Mutating a nanobody against a DUF192 domain-containing protein

The target is a DUF192 domain-containing protein from an Actinomycetes bacterium: MRRMALVGLVVLALAACANGGEPIHGAAGNRILVRIRTAGGTIELQDLQVARTSEAQAHGLMGRTSLPPDGGMAFVFDQETTAAFWMKDTLIPLSILFWQGDGRIIDILDMRPCREDPCPVYRASAPYVGAIEMSRGAFERLGVEVGDTLEYRLLSE

The starting nanobody, numbered sequentially along its chain like the target, is: EVQLQASGGGLVQAGGSLRLSCAASGRLSPFSVEAWFRQAPGKEREFVTAIPLLGGSTSYTDSVKGRFTISRDNAKNTVYLEMNSLKPEDTAVYYCATFSVVGLITEFRPSYFLYWGQGTQVTVSS

The two are predicted to dock like this:
């Protein structure tokens, strides 16, 4: 039995939308629109989930066996954080990017699935305000690199 | 930046009780986990107990279950360890530590923790 990804509420810009009509368990989700300016042009990501609550963000993508090619989860925090990401019970290989308050992407890391202890934690090189998890290889395919600029808008339906 | 100050250690006879405190200065995120570790002479630092700030379950190593209780006073930004029915094997330097993590963490390794308090000695005489 498969659970839908959890979506949380985090607003770091003056985004107006805190609500979403998501039918998935464990979340009253907003949708998120992400734009990344890369050397190759602007990338738009419209299929990311966002967890509305801190509990939903903690669950993340645990238990998922697949993601859409441009799908994943965005984590937007109320304030700057050093929180690490723990991959226990995440079943697919992921990549994560981290961005700072000016939108600059500071790290992109590959993360391995982990079912058996010990499971590593993954950290950004500096405090950050948001993160996006996608399937491993997705950022490379999209041409997203460290130093690119990210903006986002939380959407309500 | 978080600074932690542990206190409350001392010498106690077996069967006795102590209460340790760990006061944090600085802001803890909702994803913070606070924990106690201990290190006996010549041994590796070992996990004792943890409490996530967001709620969720407290965790205890098996040898202290039913005897130790972790709790948090959010207003004082302080974590407590109530230690009852103390045994000589509980003799150690006790350290409080914290880090922040996204994930439903159930394993607490010393290498996860970014901020550490000074140790406080607990000695249990037979």

All structures and binding outcomes here are computer predictions, not measurements.

The first trial makes the mutation S100P in the binder's CDR3, and predicted binding is sharply reduced. In the starting design, which is the initial template, S100 rests against target A83 and forms a backbone hydrogen bond with target A84. With proline, the model cannot place the binder reliably. Proline has no amide hydrogen and restricts the backbone, so it probably disrupts this strand-like pairing.

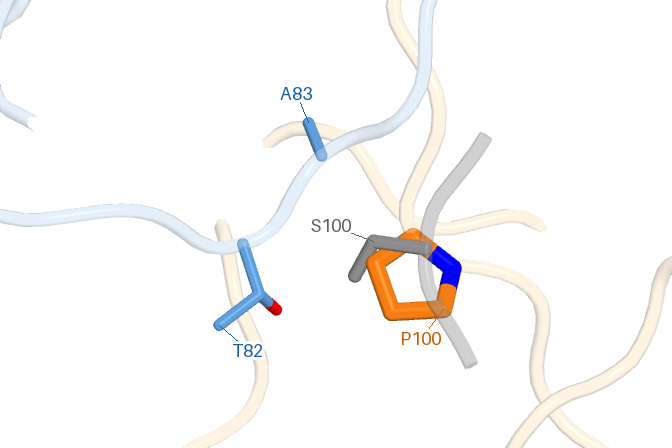
S100P near target T82 and A83, with the old side chain in gray, the new one in orange and target residues in blue. Throughout, dashed lines are the polar contacts of just the one model drawn; the text counts only contacts that most of the models share.

L114W, also in CDR3, is predicted to be neutral. L114 contacts target R123, and the larger tryptophan reaches T82 and A84 as well. Other contacts shift: binder F31 trades target S54 and Q57 for A83, binder V102 gains Q57, and binder R27 loses its packing with Q79. The gains and losses may cancel, and the template keeps leucine.

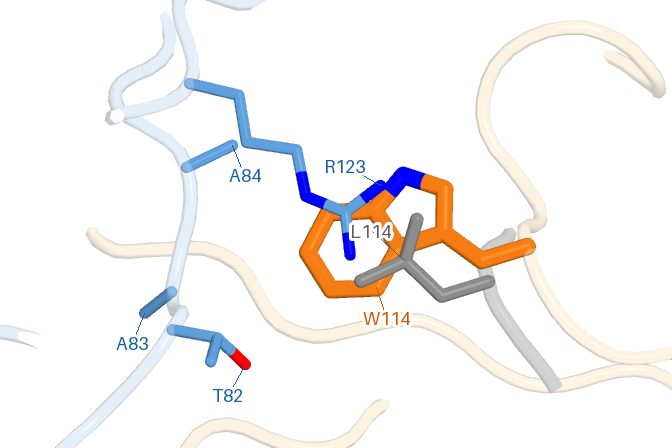
L114W with target T82, A83, A84 and R123.

With S100T, predicted binding is reduced. Threonine retains both the contact with target A83 and the backbone bond to A84, so the contacts do not explain the loss. Its added methyl group may be awkward so close to the paired backbones.

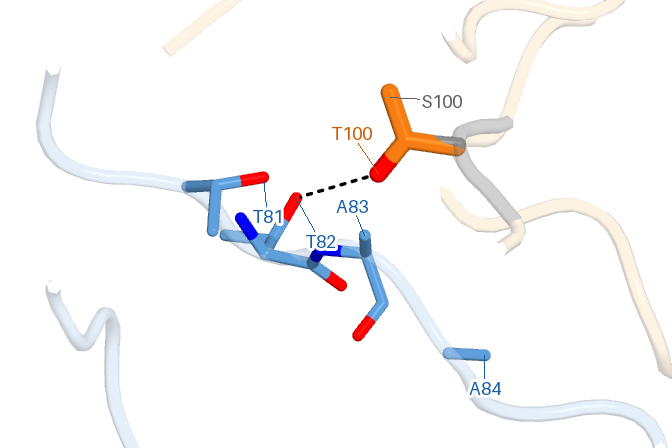
S100T beside target T81 through A84.

The neighboring mutation V101M is predicted to be deleterious. V101 only grazes target A83, A84 and W86, whereas methionine lies against A84, F85, W86 and V121. Binder T106 gains a hydrogen bond to target K88 and binder Y112 meets W86, but binder V102 loses its backbone bond to W86. The extra bulk may pry the backbones apart, costing more than the new contacts return.

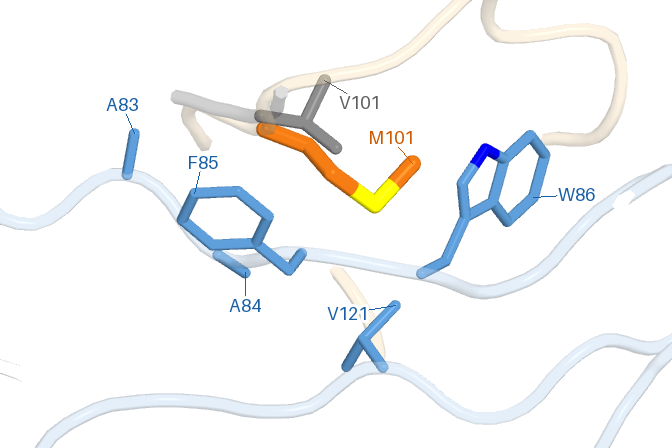
V101M with target A83, A84, F85, W86 and V121.

L104I leaves predicted binding essentially unchanged. In CDR3, L104 sits against A58 of the target's helix and M62 of a nearby loop, while isoleucine only brushes A58 and W86. Close packing here seems to matter little, at least between these similar hydrophobic residues. Leucine stays.

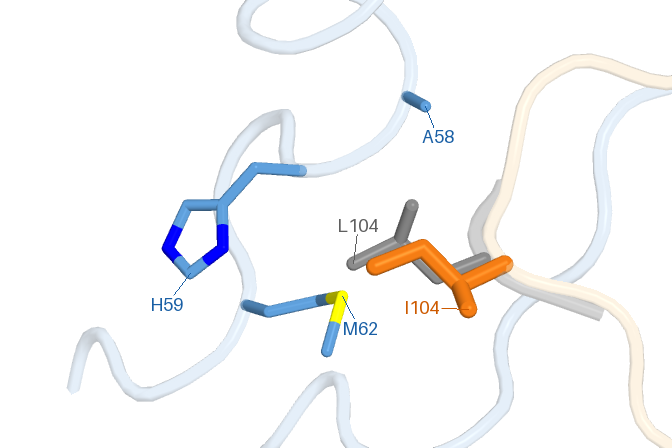
L104I near target A58, H59 and M62.

The next trial, G103P in CDR3, is predicted to be strongly deleterious. G103 lies in light contact with target A58, and the proline variant yields no trustworthy binding arrangement. Glycine can adopt backbone angles that proline cannot, and the loop may need them here.

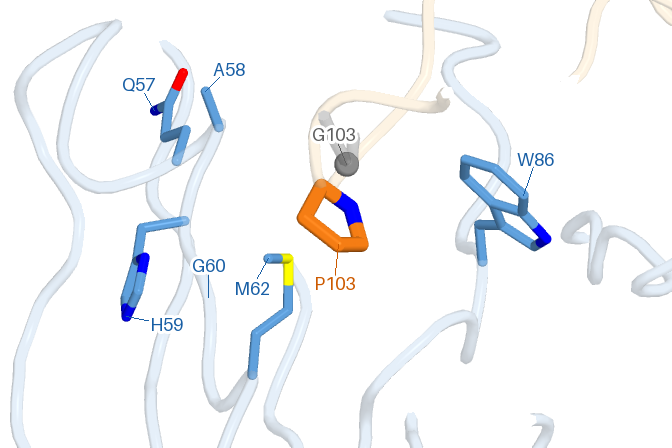
G103P with target Q57 through G60, M62 and W86.

In CDR1, F31L greatly improves predicted binding. F31 contacts S54 and Q57 on the target's helix and F77 on a strand. Leucine keeps Q57 and F77 and exchanges S54 for A58, while binder V102 gives up its own contact with F77. A smaller, more flexible hydrophobic side chain plausibly fits between helix and strand better than a rigid ring. The F31L design becomes the template.

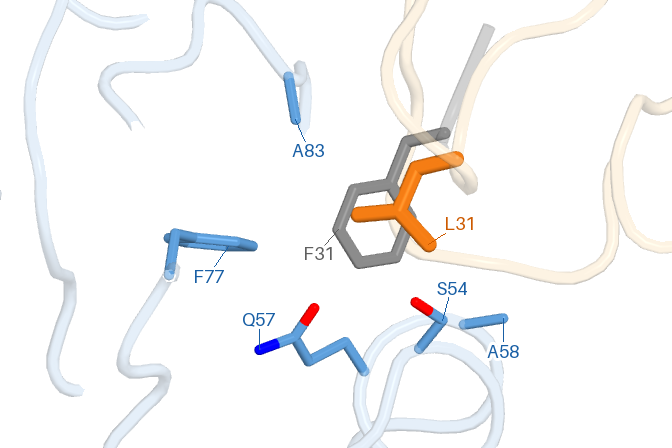
F31L among target S54, Q57, A58, F77 and A83.

On this template, V102S in CDR3 reduces predicted binding by a wide margin. V102 nestles against target F75 and F85 and makes backbone hydrogen bonds with A84 and W86. Serine keeps those bonds and the F85 contact, and adds a hydrogen bond to the backbone of Q57, but loses F75. The aromatic patch appears to need a nonpolar partner, for which an extra hydrogen bond is a poor substitute.

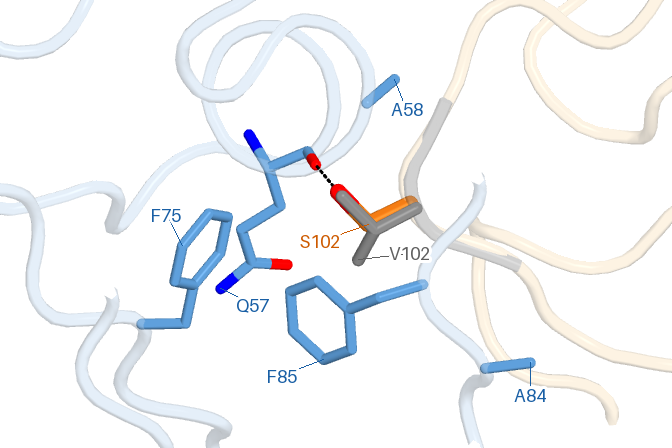
V102S with target Q57, A58, F75, A84 and F85.

S100N is predicted to be highly deleterious. Like serine and threonine, asparagine contacts target A83 and keeps the backbone bond to A84, so the contacts again offer no explanation. Every replacement tried is bulkier than serine, which suggests that space here is tight.

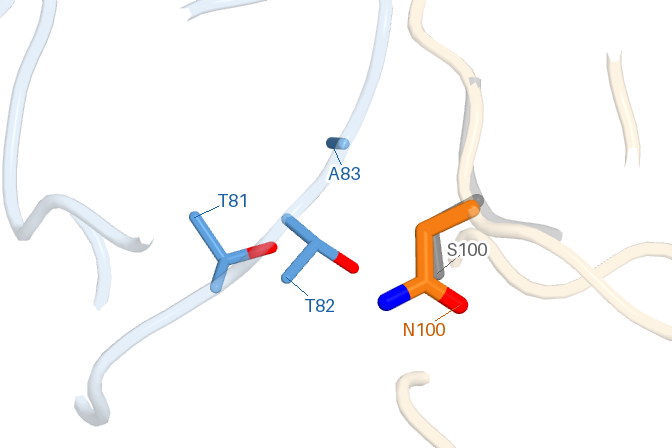
S100N beside target T81, T82 and A83.

Predicted binding is reduced by V101I. Isoleucine turns valine's faint contacts with target A83, A84 and W86 into firmer packing against W86. As with methionine, more contact brings no benefit, perhaps because a larger side chain crowds the tryptophan.

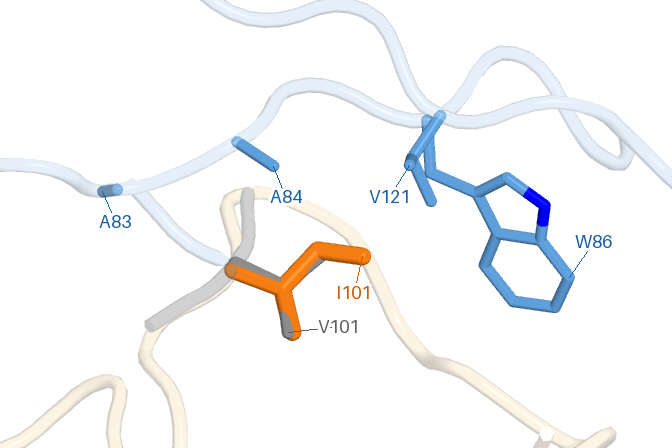
V101I with target A83, A84, W86 and V121.

I105L, further along CDR3, is predicted to be beneficial. Both side chains lie against target W86, but with leucine, binder Y112 also gains packing and a hydrogen bond with that tryptophan. Moving the branch one carbon away from the backbone may let Y112 settle against the ring. I105L joins F31L in the template.

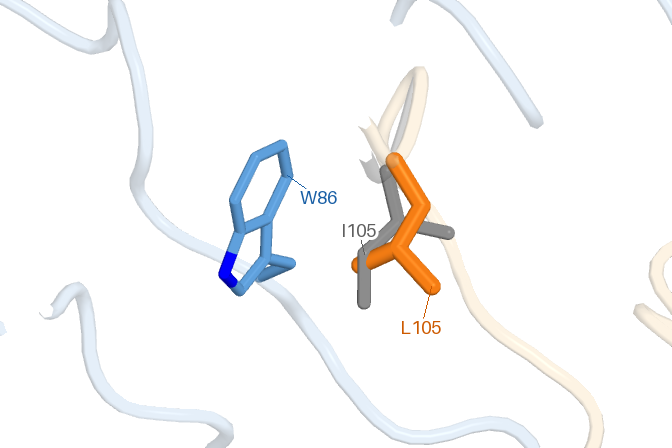
I105L against target W86.

L104I is tried on the updated template, and predicted binding is again unchanged. Leucine's packing with target A58 and M62 gives way to glancing contacts with A58, H59, M62 and W86. The position seems to tolerate either isomer, and the template retains L104.

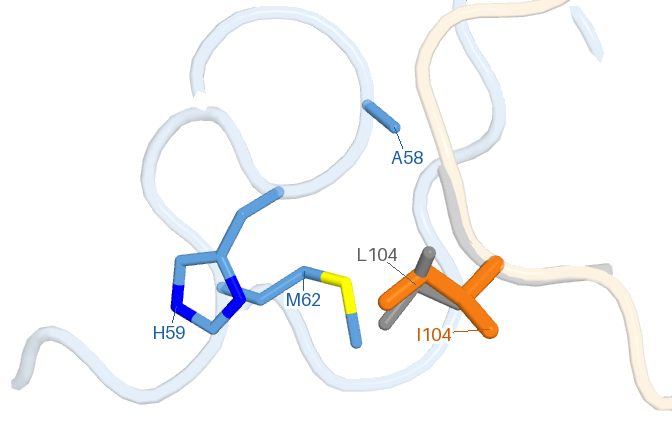
L104I with target A58, H59 and M62.

With G103S, predicted binding is heavily reduced. In the current template, G103 makes a backbone hydrogen bond with target A58. Serine lacks this bond and leans on W86 instead. Binder V102 gains a contact with target Q57 but loses its backbone bond to W86, while binder L104 leaves M62 and binder Y112 loses its packing with W86. Together with the proline result, this suggests that the loop's shape depends on glycine.

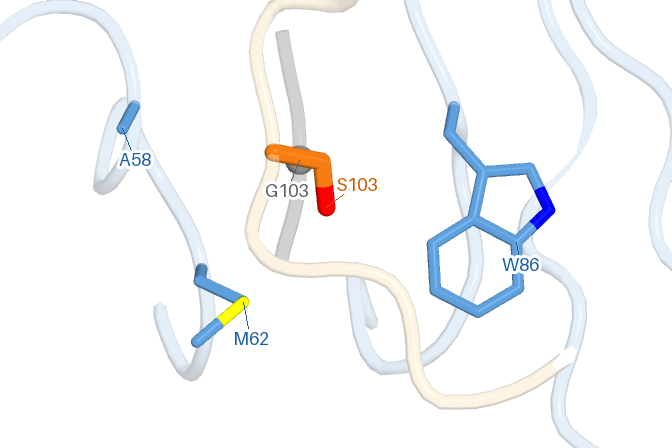
G103S with target A58, M62 and W86.

L105F brings a large reduction in predicted binding. Phenylalanine still contacts target W86, but binder Y112 loses both its packing and its hydrogen bond there, and binder R27 loses its hydrogen bond to target Q79. The ring may take up room that Y112 needs. Of the three residues seen at 105, leucine seems best able to share W86 with the tyrosine.

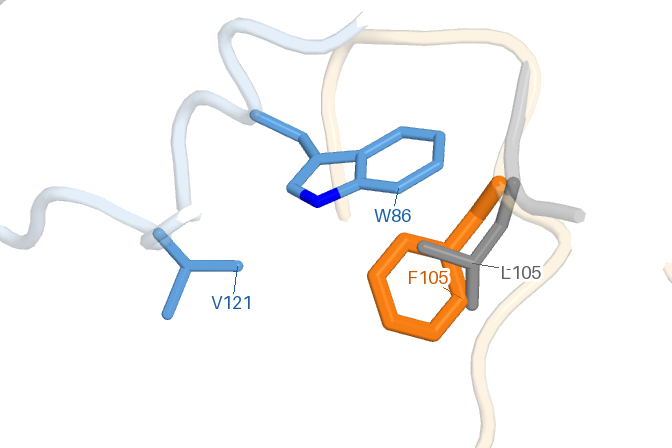
L105F near target W86 and V121.

V101M, now in the presence of F31L and I105L, is predicted to be strongly deleterious. Methionine presses against target W86, which valine only skims. Binder T106 gains a hydrogen bond to K88, binder E107 reaches W86 and binder V102 regains F77. However, V102 and Y112 both lose their hydrogen bonds to W86, and binder L31 loses target A58. The V102 backbone bond disappears in both methionine trials, consistent with crowding around W86.

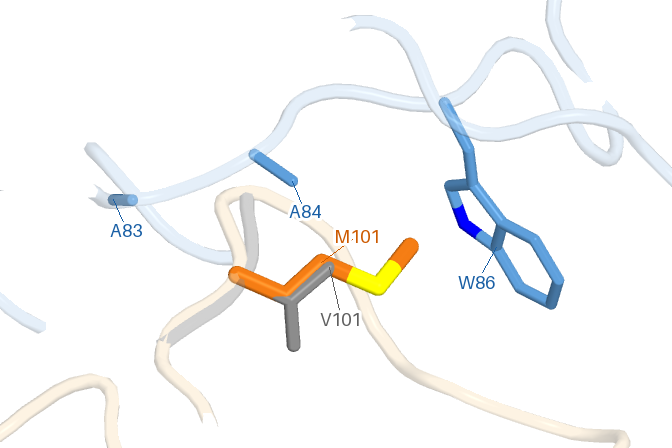
V101M with target A83, A84 and W86.

In CDR2, P52I improves predicted binding. Neither proline nor isoleucine makes a persistent contact with the target. Elsewhere, binder L114 gains a contact with target T82, and binder R27 loses its hydrogen bond to Q79. These changes do not clearly explain the gain, which may come indirectly from a change in the shape or support of the binder's loops. P52I is carried forward.

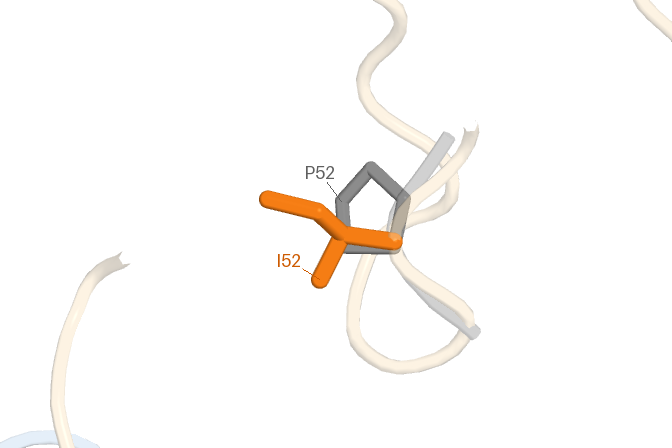
P52I, with no target residue close enough to be drawn.

The best design overall combines F31L, P52I and I105L, and its predicted binding is greatly improved over the start, with a confidently modelled interface. Its sequence is: EVQLQASGGGLVQAGGSLRLSCAASGRLSPLSVEAWFRQAPGKEREFVTAIILLGGSTSYTDSVKGRFTISRDNAKNTVYLEMNSLKPEDTAVYYCATFSVVGLLTEFRPSYFLYWGQGTQVTVSS

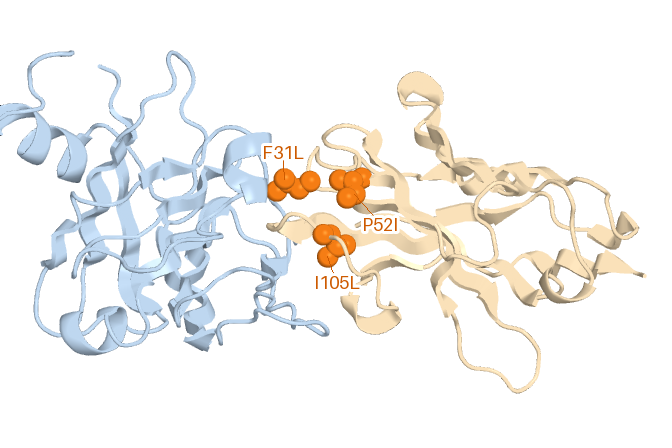
The final complex, with the target in pale blue, the binder in pale orange and the side chains that differ from the start as orange spheres.

For this target, the predictions favor a CDR3 that pairs backbone to backbone with the strand from A84 to W86, through binder positions 100 and 102. They favor a small serine at 100, a valine rather than anything larger at 101, and a nonpolar side chain such as valine at 102 to meet target F75 and F85. Glycine is preferred at 103, where the backbone bonds to target A58. Leucine at 105 is favored against target W86, apparently leaving room for binder Y112, which contacts W86 and V121 and hydrogen bonds to W86, C119 and R123.

Against the target's helix, the predictions prefer leucine to phenylalanine at binder position 31, and just outside the interface they prefer isoleucine to proline at 52. Position 104 accepts leucine or isoleucine, and 114 accepts leucine or tryptophan. Binder P30, L54, F99, E107 and R109 also contact the target in the final model, with E107 near the like-charged target D117, but these positions are untested.

The predictions argue against proline at 100 or 103, added bulk at 100, 101 or 103, serine at 102 and phenylalanine at 105. Extra contacts do not help in these models when they come at the cost of the backbone pairing or the arrangement around target W86.